# Side chains at the interface of a minibinder and a GCN5-related N-acetyltransferase

The starting design is a 76-residue minibinder that lays its first strand alongside a strand of its target, a bacterial GCN5-related N-acetyltransferase, with its first and third helices against the neighbouring surface.

Target sequence: MSQTATRKFTLDESKEFANAVEQKIAEFNWQQWEVSERLPLGLKLESETGELLAGFSARTFGNWLQIDNLWVSESLRGQSIGAQLLTEAESIAIERGCIYAILDTLNFQARPFYEARGYTLQWTQEAYPKTGCKYFMVKHLTE

Starting binder: MRIYLVITEEDKEQEIRFWMSRYGSRLTPESQEELRQIIIDFGDEAIRQGKRAEREEYREFMKRAKEFLKRNARGF

A model of the two together, with the target as the first chain:
Amino acid sequence: MSQTATRKFTLDESKEFANAVEQKIAEFNWQQWEVSERLPLGLKLESETGELLAGFSARTFGNWLQIDNLWVSESLRGQSIGAQLLTEAESIAIERGCIYAILDTLNFQARPFYEARGYTLQWTQEAYPKTGCKYFMVKHLTE
Amino acid sequence: MRIYLVITEEDKEQEIRFWMSRYGSRLTPESQEELRQIIIDFGDEAIRQGKRAEREEYREFMKRAKEFLKRNARGF
Repeated sequence: MSQTATRKFTLDESKEFANAVEQKIAEFNWQQWEVSERLPLGLKLESETGELLAGFSARTFGNWLQIDNLWVSESLRGQSIGAQLLTEAESIAIERGCIYAILDTLNFQARPFYEARGYTLQWTQEAYPKTGCKYFMVKHLTE
Repeated sequence: MRIYLVITEEDKEQEIRFWMSRYGSRLTPESQEELRQIIIDFGDEAIRQGKRAEREEYREFMKRAKEFLKRNARGF
């Protein structure tokens, strides 16, 4: 019986390699999906001198708003700026045709803020990174 | 203070691809080019204003694009 040949894999930690793999997956996915473009959705609040005071970053893709970041400077705490950014982003996503929003947030971050605004916990990634957790939350935008 | 939608050159190009992929096949080539120009005009103005647009500017752009589609796209 011949020896089973095992391919030798090479470690490559470069960004260029990671991007190349992502591109291979993207090429396959684009042949399968009903939509072809993720559309960025960035919102910001600036001071009169151009300083960033709050920001929201996300992408829309088909039915989904994928929320990446929401940040409000400490100087604006208590002024509902985060809620305003979120409401505005959700409205734009609805205009683009989104039905759902999804995000993840850490156990020490903003789960109550999102729950108050109609997001519900779907899954908890426990022991993240070691003793905490990450919450994955979804909202039905059209409700 | 005001909340601004962030608009870069990359965002402008992605906006064009978004509208064309979704509605382009329902338009004549001439109408595709007209829709592309509506998107470009909005994006160029936002970039001139520092890569940003106010909420009402974006809503007006969306309204113009949708009204254009109602008049020119098959089955819209």

All structures and outcomes here are computed predictions, not laboratory measurements.

Binder Tyr4 and Val6 pair the strands through backbone hydrogen bonds to target Lys44 and Gly42. The binder's first helix covers the target's Ser36 to Pro40 stretch, while its third meets the target helix bearing Glu88, Ile92, Glu95 and Arg96. Each variant is made from, and compared with, the running best, initially this design.

## Ile3 to Trp

What happens when binder Ile3 becomes Trp? The variant ranks far worse. Ile3, in the opening loop, nestles against target Leu43, Gln84 and Leu85, whereas the Trp variant cannot be placed reliably. The large ring probably suits this patch less well.

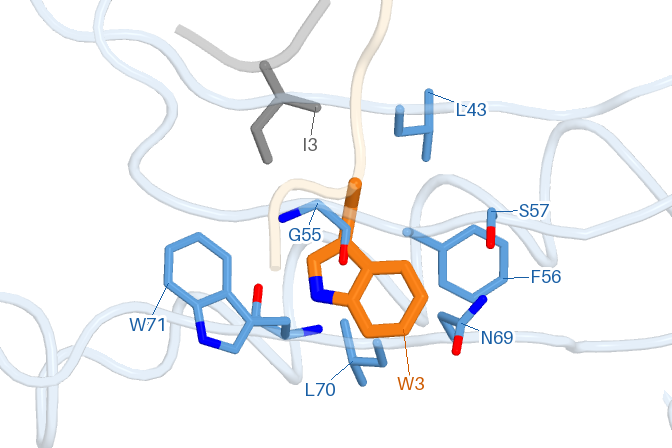
Ile3 to Trp, overlaid on the earlier pose near target Leu43, Phe56 and Trp71, with the old side chain gray, the new one orange and target residues blue. Throughout, dashed lines are the polar contacts of just the one model drawn; only those that persist from model to model count as bonds in the text.

## Met62 to Trp

And Met62 to Trp, in the binder's third helix? This is a far poorer predicted binder. Met62 only grazes target Glu95 and Arg96, yet replacing it leaves the pose uncertain. Such light contacts do not explain the drop.

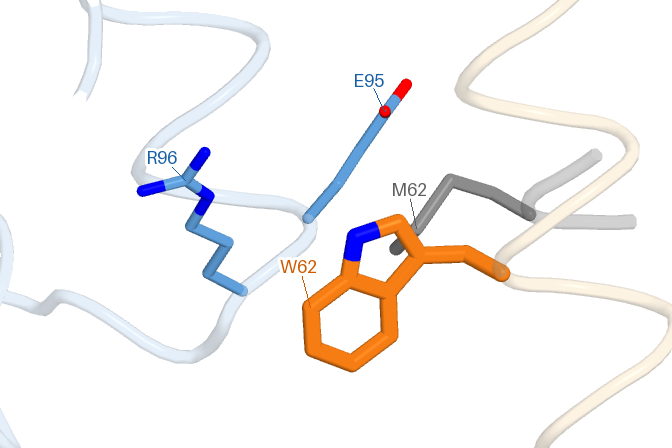
Met62 to Trp beside target Glu95 and Arg96.

## Leu5 to Val and Phe18 to Trp

How does the binder fare with Leu5 to Val and Phe18 to Trp? It ranks better and becomes the running best. On the first strand, Val5 keeps leucine's contact with target Leu43. In the first helix, Trp18 retains target Leu39 and reaches Glu37, while binder Glu15 gains a salt bridge to target Arg96. The broader ring may help, but neither mutation is tested alone.

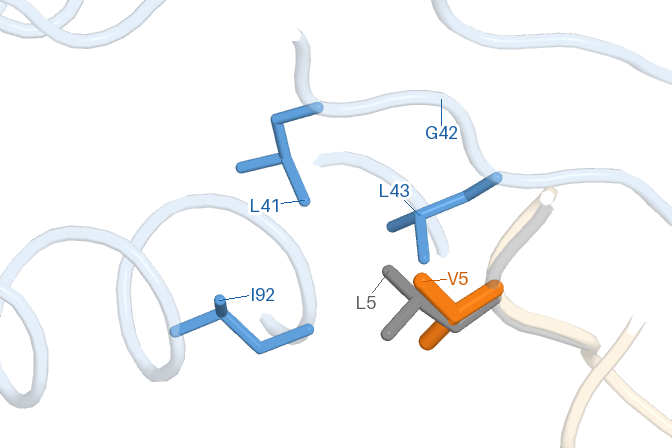
Leu5 to Val among target Leu41, Gly42, Leu43 and Ile92.

## Val5 to Met and Tyr58 to Trp

What about enlarging two binder residues, Val5 to Met and Tyr58 to Trp? A much weaker binder is expected, with no dependable pose. Val5 touches target Leu43, and Tyr58, on the third helix, rests on target Ile92 and hydrogen-bonds to Arg96. Crowding or loss of the tyrosine hydroxyl could be responsible.

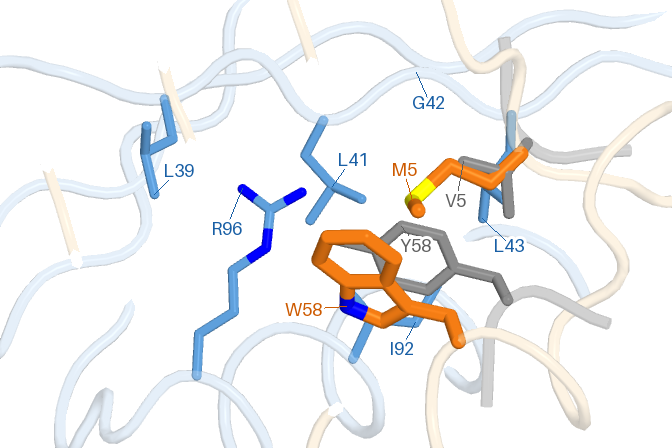
Val5 to Met and Tyr58 to Trp near target Leu43, Ile92 and Arg96.

## Gln14 to Ala

What does Gln14 to Ala do in the binder's first helix? It gives a better predicted binder and is carried forward. Both side chains touch target Pro40, so the contacts offer no explanation. Alanine favors helices and may sit more easily against the nonpolar proline ring.

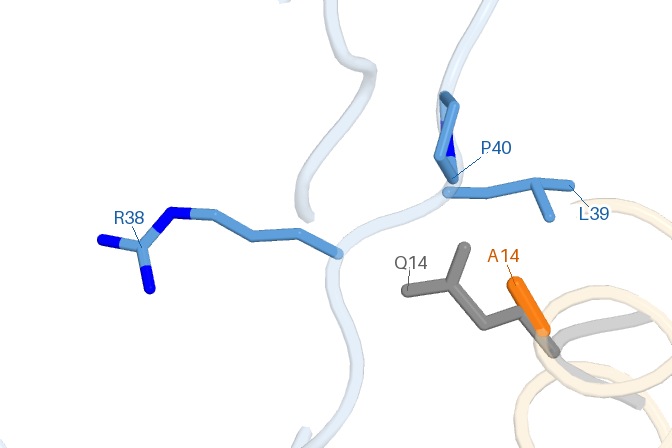
Gln14 to Ala beside target Arg38, Leu39 and Pro40.

## Arg2 to Lys and Glu15 to Leu

Where do Arg2 to Lys and Glu15 to Leu leave the binder? It ranks better, and both mutations enter the running best. Either residue at position 2 merely brushes the target strand. Leu15 keeps target Leu39 but gives up the salt bridge to Arg96, while binder Arg55 gains contacts with target Ser91, Ile92 and Glu95. The credit cannot be divided.

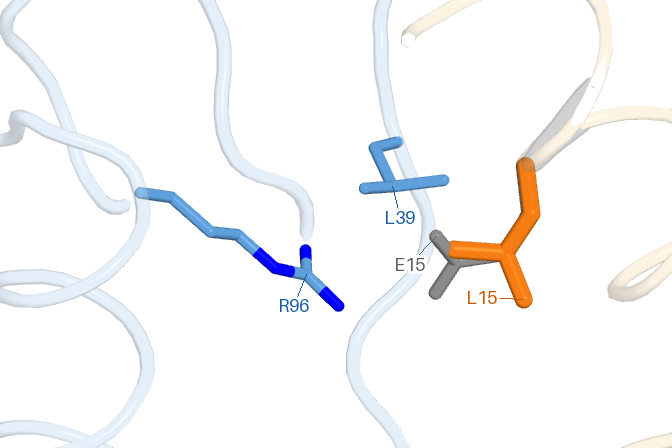
Glu15 to Leu with target Leu39 and Arg96.

## Val6 to Tyr and Trp18 to His

Suppose the binder takes Val6 to Tyr and Trp18 to His: what then? The result is a poorer predicted binder. Tyr6 preserves the backbone bond to target Gly42 but loses Leu43. His18 holds target Leu39 without reaching Glu37 or Arg96, so reduced coverage at either site may matter.

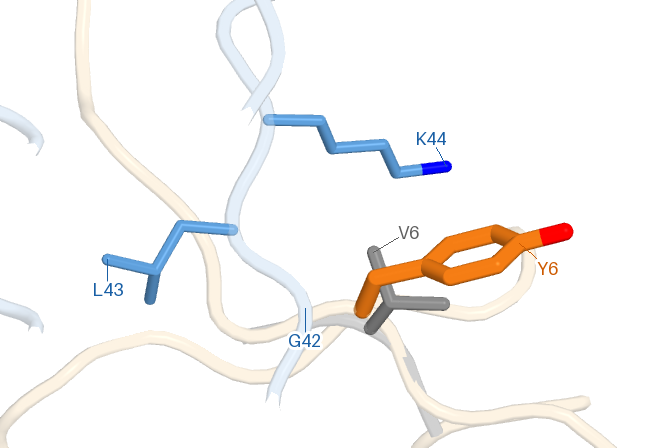
Val6 to Tyr along target Gly42, Leu43 and Lys44.

## Lys66 to Ile

What comes of Lys66 to Ile in the binder's third helix? The variant ranks about the same, and the running best stands. Lysine hydrogen-bonds to the backbone of target Glu95, while isoleucine makes no lasting contact. That bond apparently contributes little.

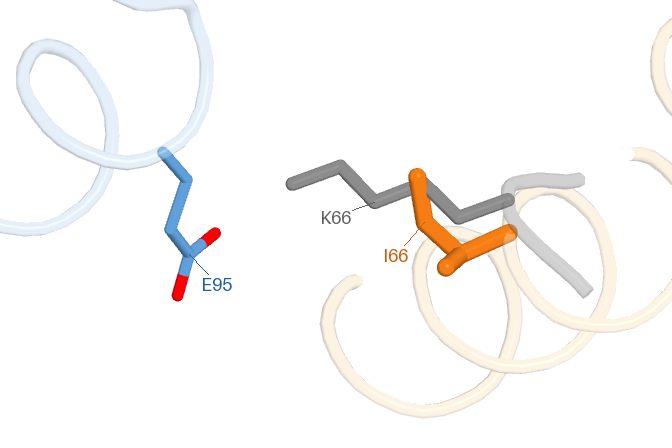
Lys66 to Ile near target Glu95.

## Ile3 to Gln and Tyr4 to Asp

How does the binder respond to Ile3 to Gln and Tyr4 to Asp? It ranks far worse and has no trustworthy placement. Glutamine brings a polar amide where Ile3 meets target Leu43 and Leu85. Aspartate, a poor strand former, may also unsettle the backbone pairing with target Lys44.

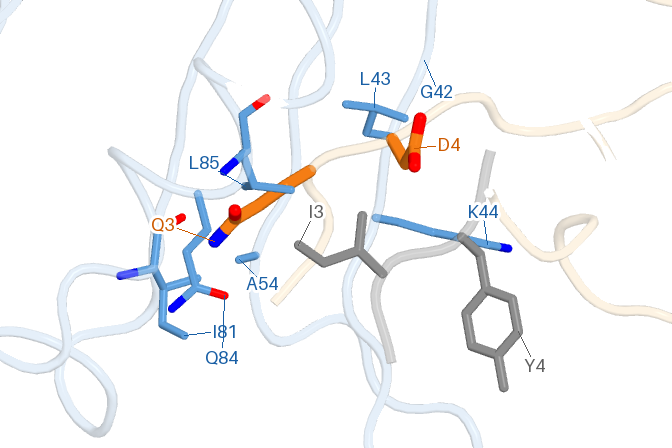
Ile3 to Gln and Tyr4 to Asp, overlaid on the earlier pose near target Leu43, Lys44, Gln84 and Leu85.

## Val5 to Met and Trp18 to Phe

What if the binder combines Val5 to Met with Trp18 to Phe? It is expected to be a weaker binder. Met5 reaches target Ile92 as well as Leu43, while Phe18 keeps target Glu37 and Leu39 but loses Arg96. The smaller ring may be the cost, though methionine could share the blame.

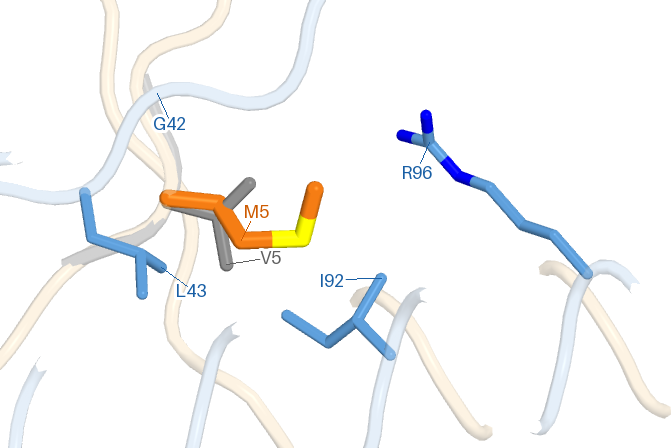
Val5 to Met among target Gly42, Leu43, Ile92 and Arg96.

## Ala14 to Phe and Arg17 to Thr

How do Ala14 to Phe and Arg17 to Thr play out in the binder's first helix? The pair ranks worse. Phe14 still lies against target Pro40, and Thr17 still touches target Glu37, but the salt bridge there disappears. Lost charge pairing is a plausible cause, as is the added bulk.

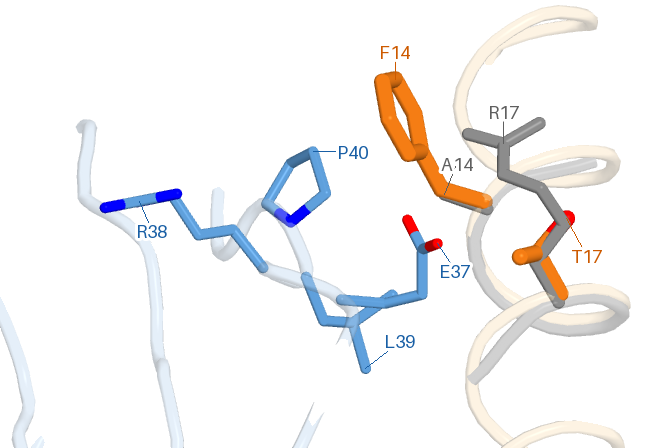
Ala14 to Phe and Arg17 to Thr along target Glu37 through Pro40.

## Met1 to Tyr and Tyr4 to Gly

And Met1 to Tyr with Tyr4 to Gly, at the binder's amino end? This makes a far poorer predicted binder. Tyr1 retains target Leu45 and Leu76, and Gly4 retains the backbone bond to target Lys44. Elsewhere, binder Arg52 loses its salt bridge to target Glu46, and binder Trp18 leaves target Arg96. Flexible glycine may loosen the strand, although its effect is not isolated.

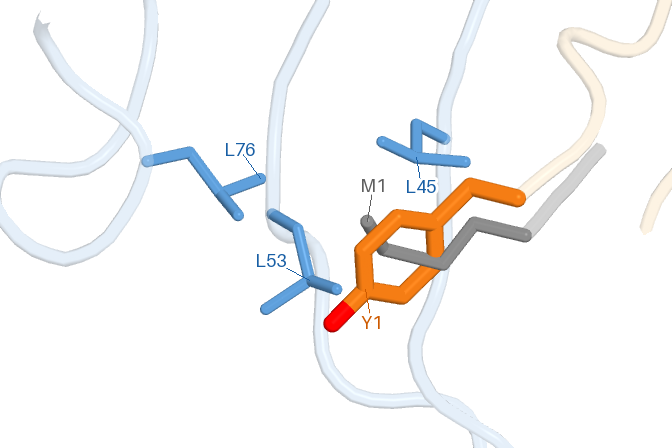
Met1 to Tyr beside target Leu45, Leu53 and Leu76.

## Leu15 to Glu and Arg55 to Leu

What follows from the binder mutations Leu15 to Glu and Arg55 to Leu? The variant is expected to be a stronger binder and becomes the running best. Glu15 stays against target Leu39 and recovers its salt bridge to Arg96. On the third helix, Leu55 touches only target Glu88, shedding arginine's salt bridges, while binder Arg59 takes over hydrogen bonding to target Ser91. Since Glu15 both leaves and returns in improved pairs, its own worth is unresolved.

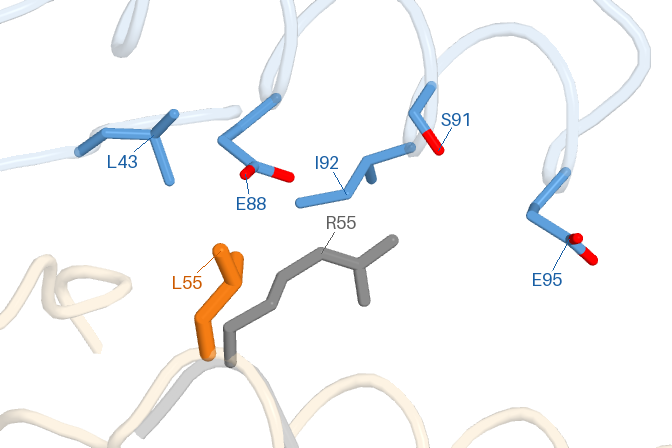
Arg55 to Leu near target Glu88, Ser91, Ile92 and Glu95.

## Arg22 to Lys

What is the effect of Arg22 to Lys in the binder's first helix? Predicted binding is essentially unchanged, so arginine stays. Arg22 skims target Arg96 and Gly97, while lysine hydrogen-bonds to the backbone of that Arg96. Competition from water may leave such a bond little net value.

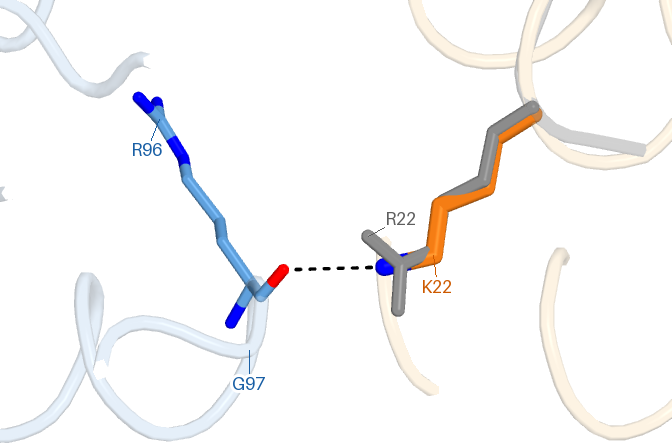
Arg22 to Lys beside target Arg96 and Gly97.

## Ile3 to Trp and Asp11 to Leu

How does the binder do when Ile3 to Trp accompanies Asp11 to Leu? It ranks worse. Trp3 gains target Lys44 and Ile81 but loses Leu43. In the first helix, Leu11 settles against target Leu39 and Pro40, where aspartate hardly reaches. Added contacts apparently need not mean a better fit.

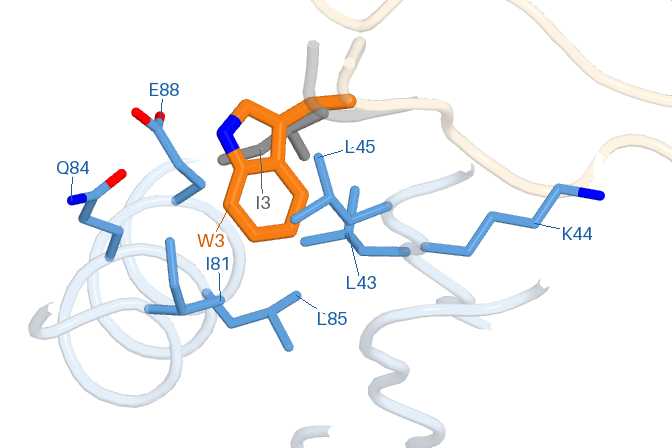
Ile3 to Trp among target Leu43, Leu45, Ile81, Gln84 and Leu85.

## Trp18 to Glu

What of binder Trp18 to Glu on its own? A poorer predicted binder results. Tryptophan spans target Glu37, Leu39 and Arg96, whereas glutamate meets only the like-charged Glu37. Both lost coverage and repulsion probably count against it.

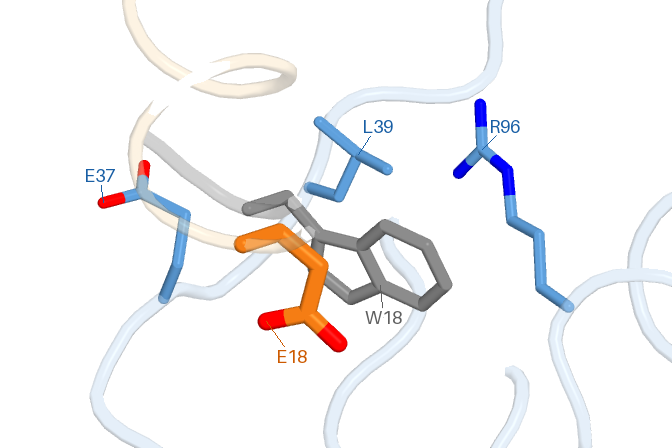
Trp18 to Glu with target Glu37, Leu39 and Arg96.

## Ile7 to Phe and Arg59 to Pro

What do Ile7 to Phe and Arg59 to Pro do to the binder? It ranks far worse, and no convincing complex emerges. Ile7, in a loop, has no consistent target partner, but Arg59 forms a salt bridge with target Glu88 and a hydrogen bond with Ser91. Proline can supply neither and may distort the third helix, making it the likelier cause.

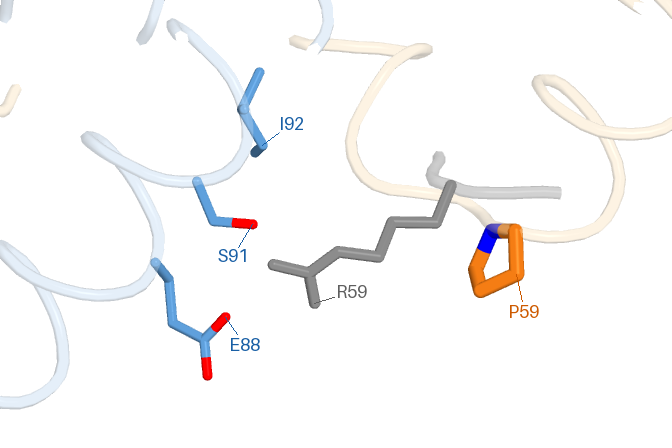
Arg59 to Pro, overlaid on the earlier pose near target Glu88, Ser91 and Ile92.

## What this target wants from a binder

The overall best carries Arg2 to Lys, Leu5 to Val, Gln14 to Ala, Phe18 to Trp and Arg55 to Leu. It ranks far better than the start, with a confidently predicted interface.

Final binder: MKIYVVITEEDKEAEIRWWMSRYGSRLTPESQEELRQIIIDFGDEAIRQGKRAELEEYREFMKRAKEFLKRNARGF

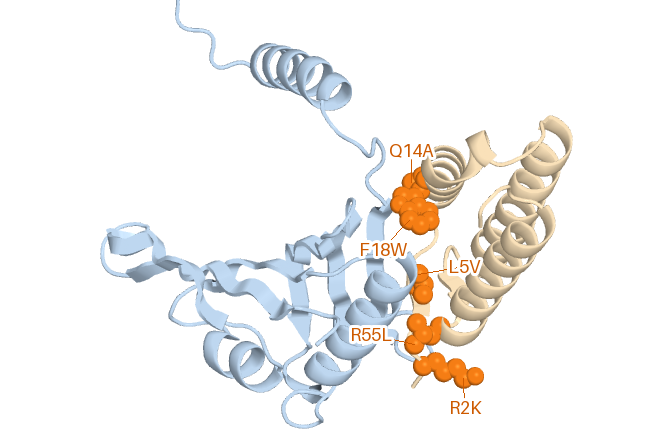
The final complex, with the target pale blue, the binder pale orange and side chains that differ from the start as orange spheres.

The predictions favor a binder strand paired with target Gly42 and Lys44, built from the strand-forming Tyr4, Val5 and Val6. Ahead of it, nonpolar Met1 and Ile3 cover the target's leucine-rich patch. In the binder's first helix, they favor small Ala14 against target Pro40, positive Arg17 beside target Glu37, and broad Trp18 across target Glu37, Leu39 and Arg96. The third helix presents Leu55 and Arg59 to target Glu88, Tyr58 to target Ile92 and Arg96, and Met62 to target Glu95.

Single mutations argue against Trp at binder positions 3 and 62 and Glu at 18. Paired mutations argue, less specifically, against Gly or Asp at 4, Met at 5, smaller rings at 18 and Pro at 59. The predictions appear to reward well-fitted side chains on intact strands and helices more than extra hydrogen bonds at the rim.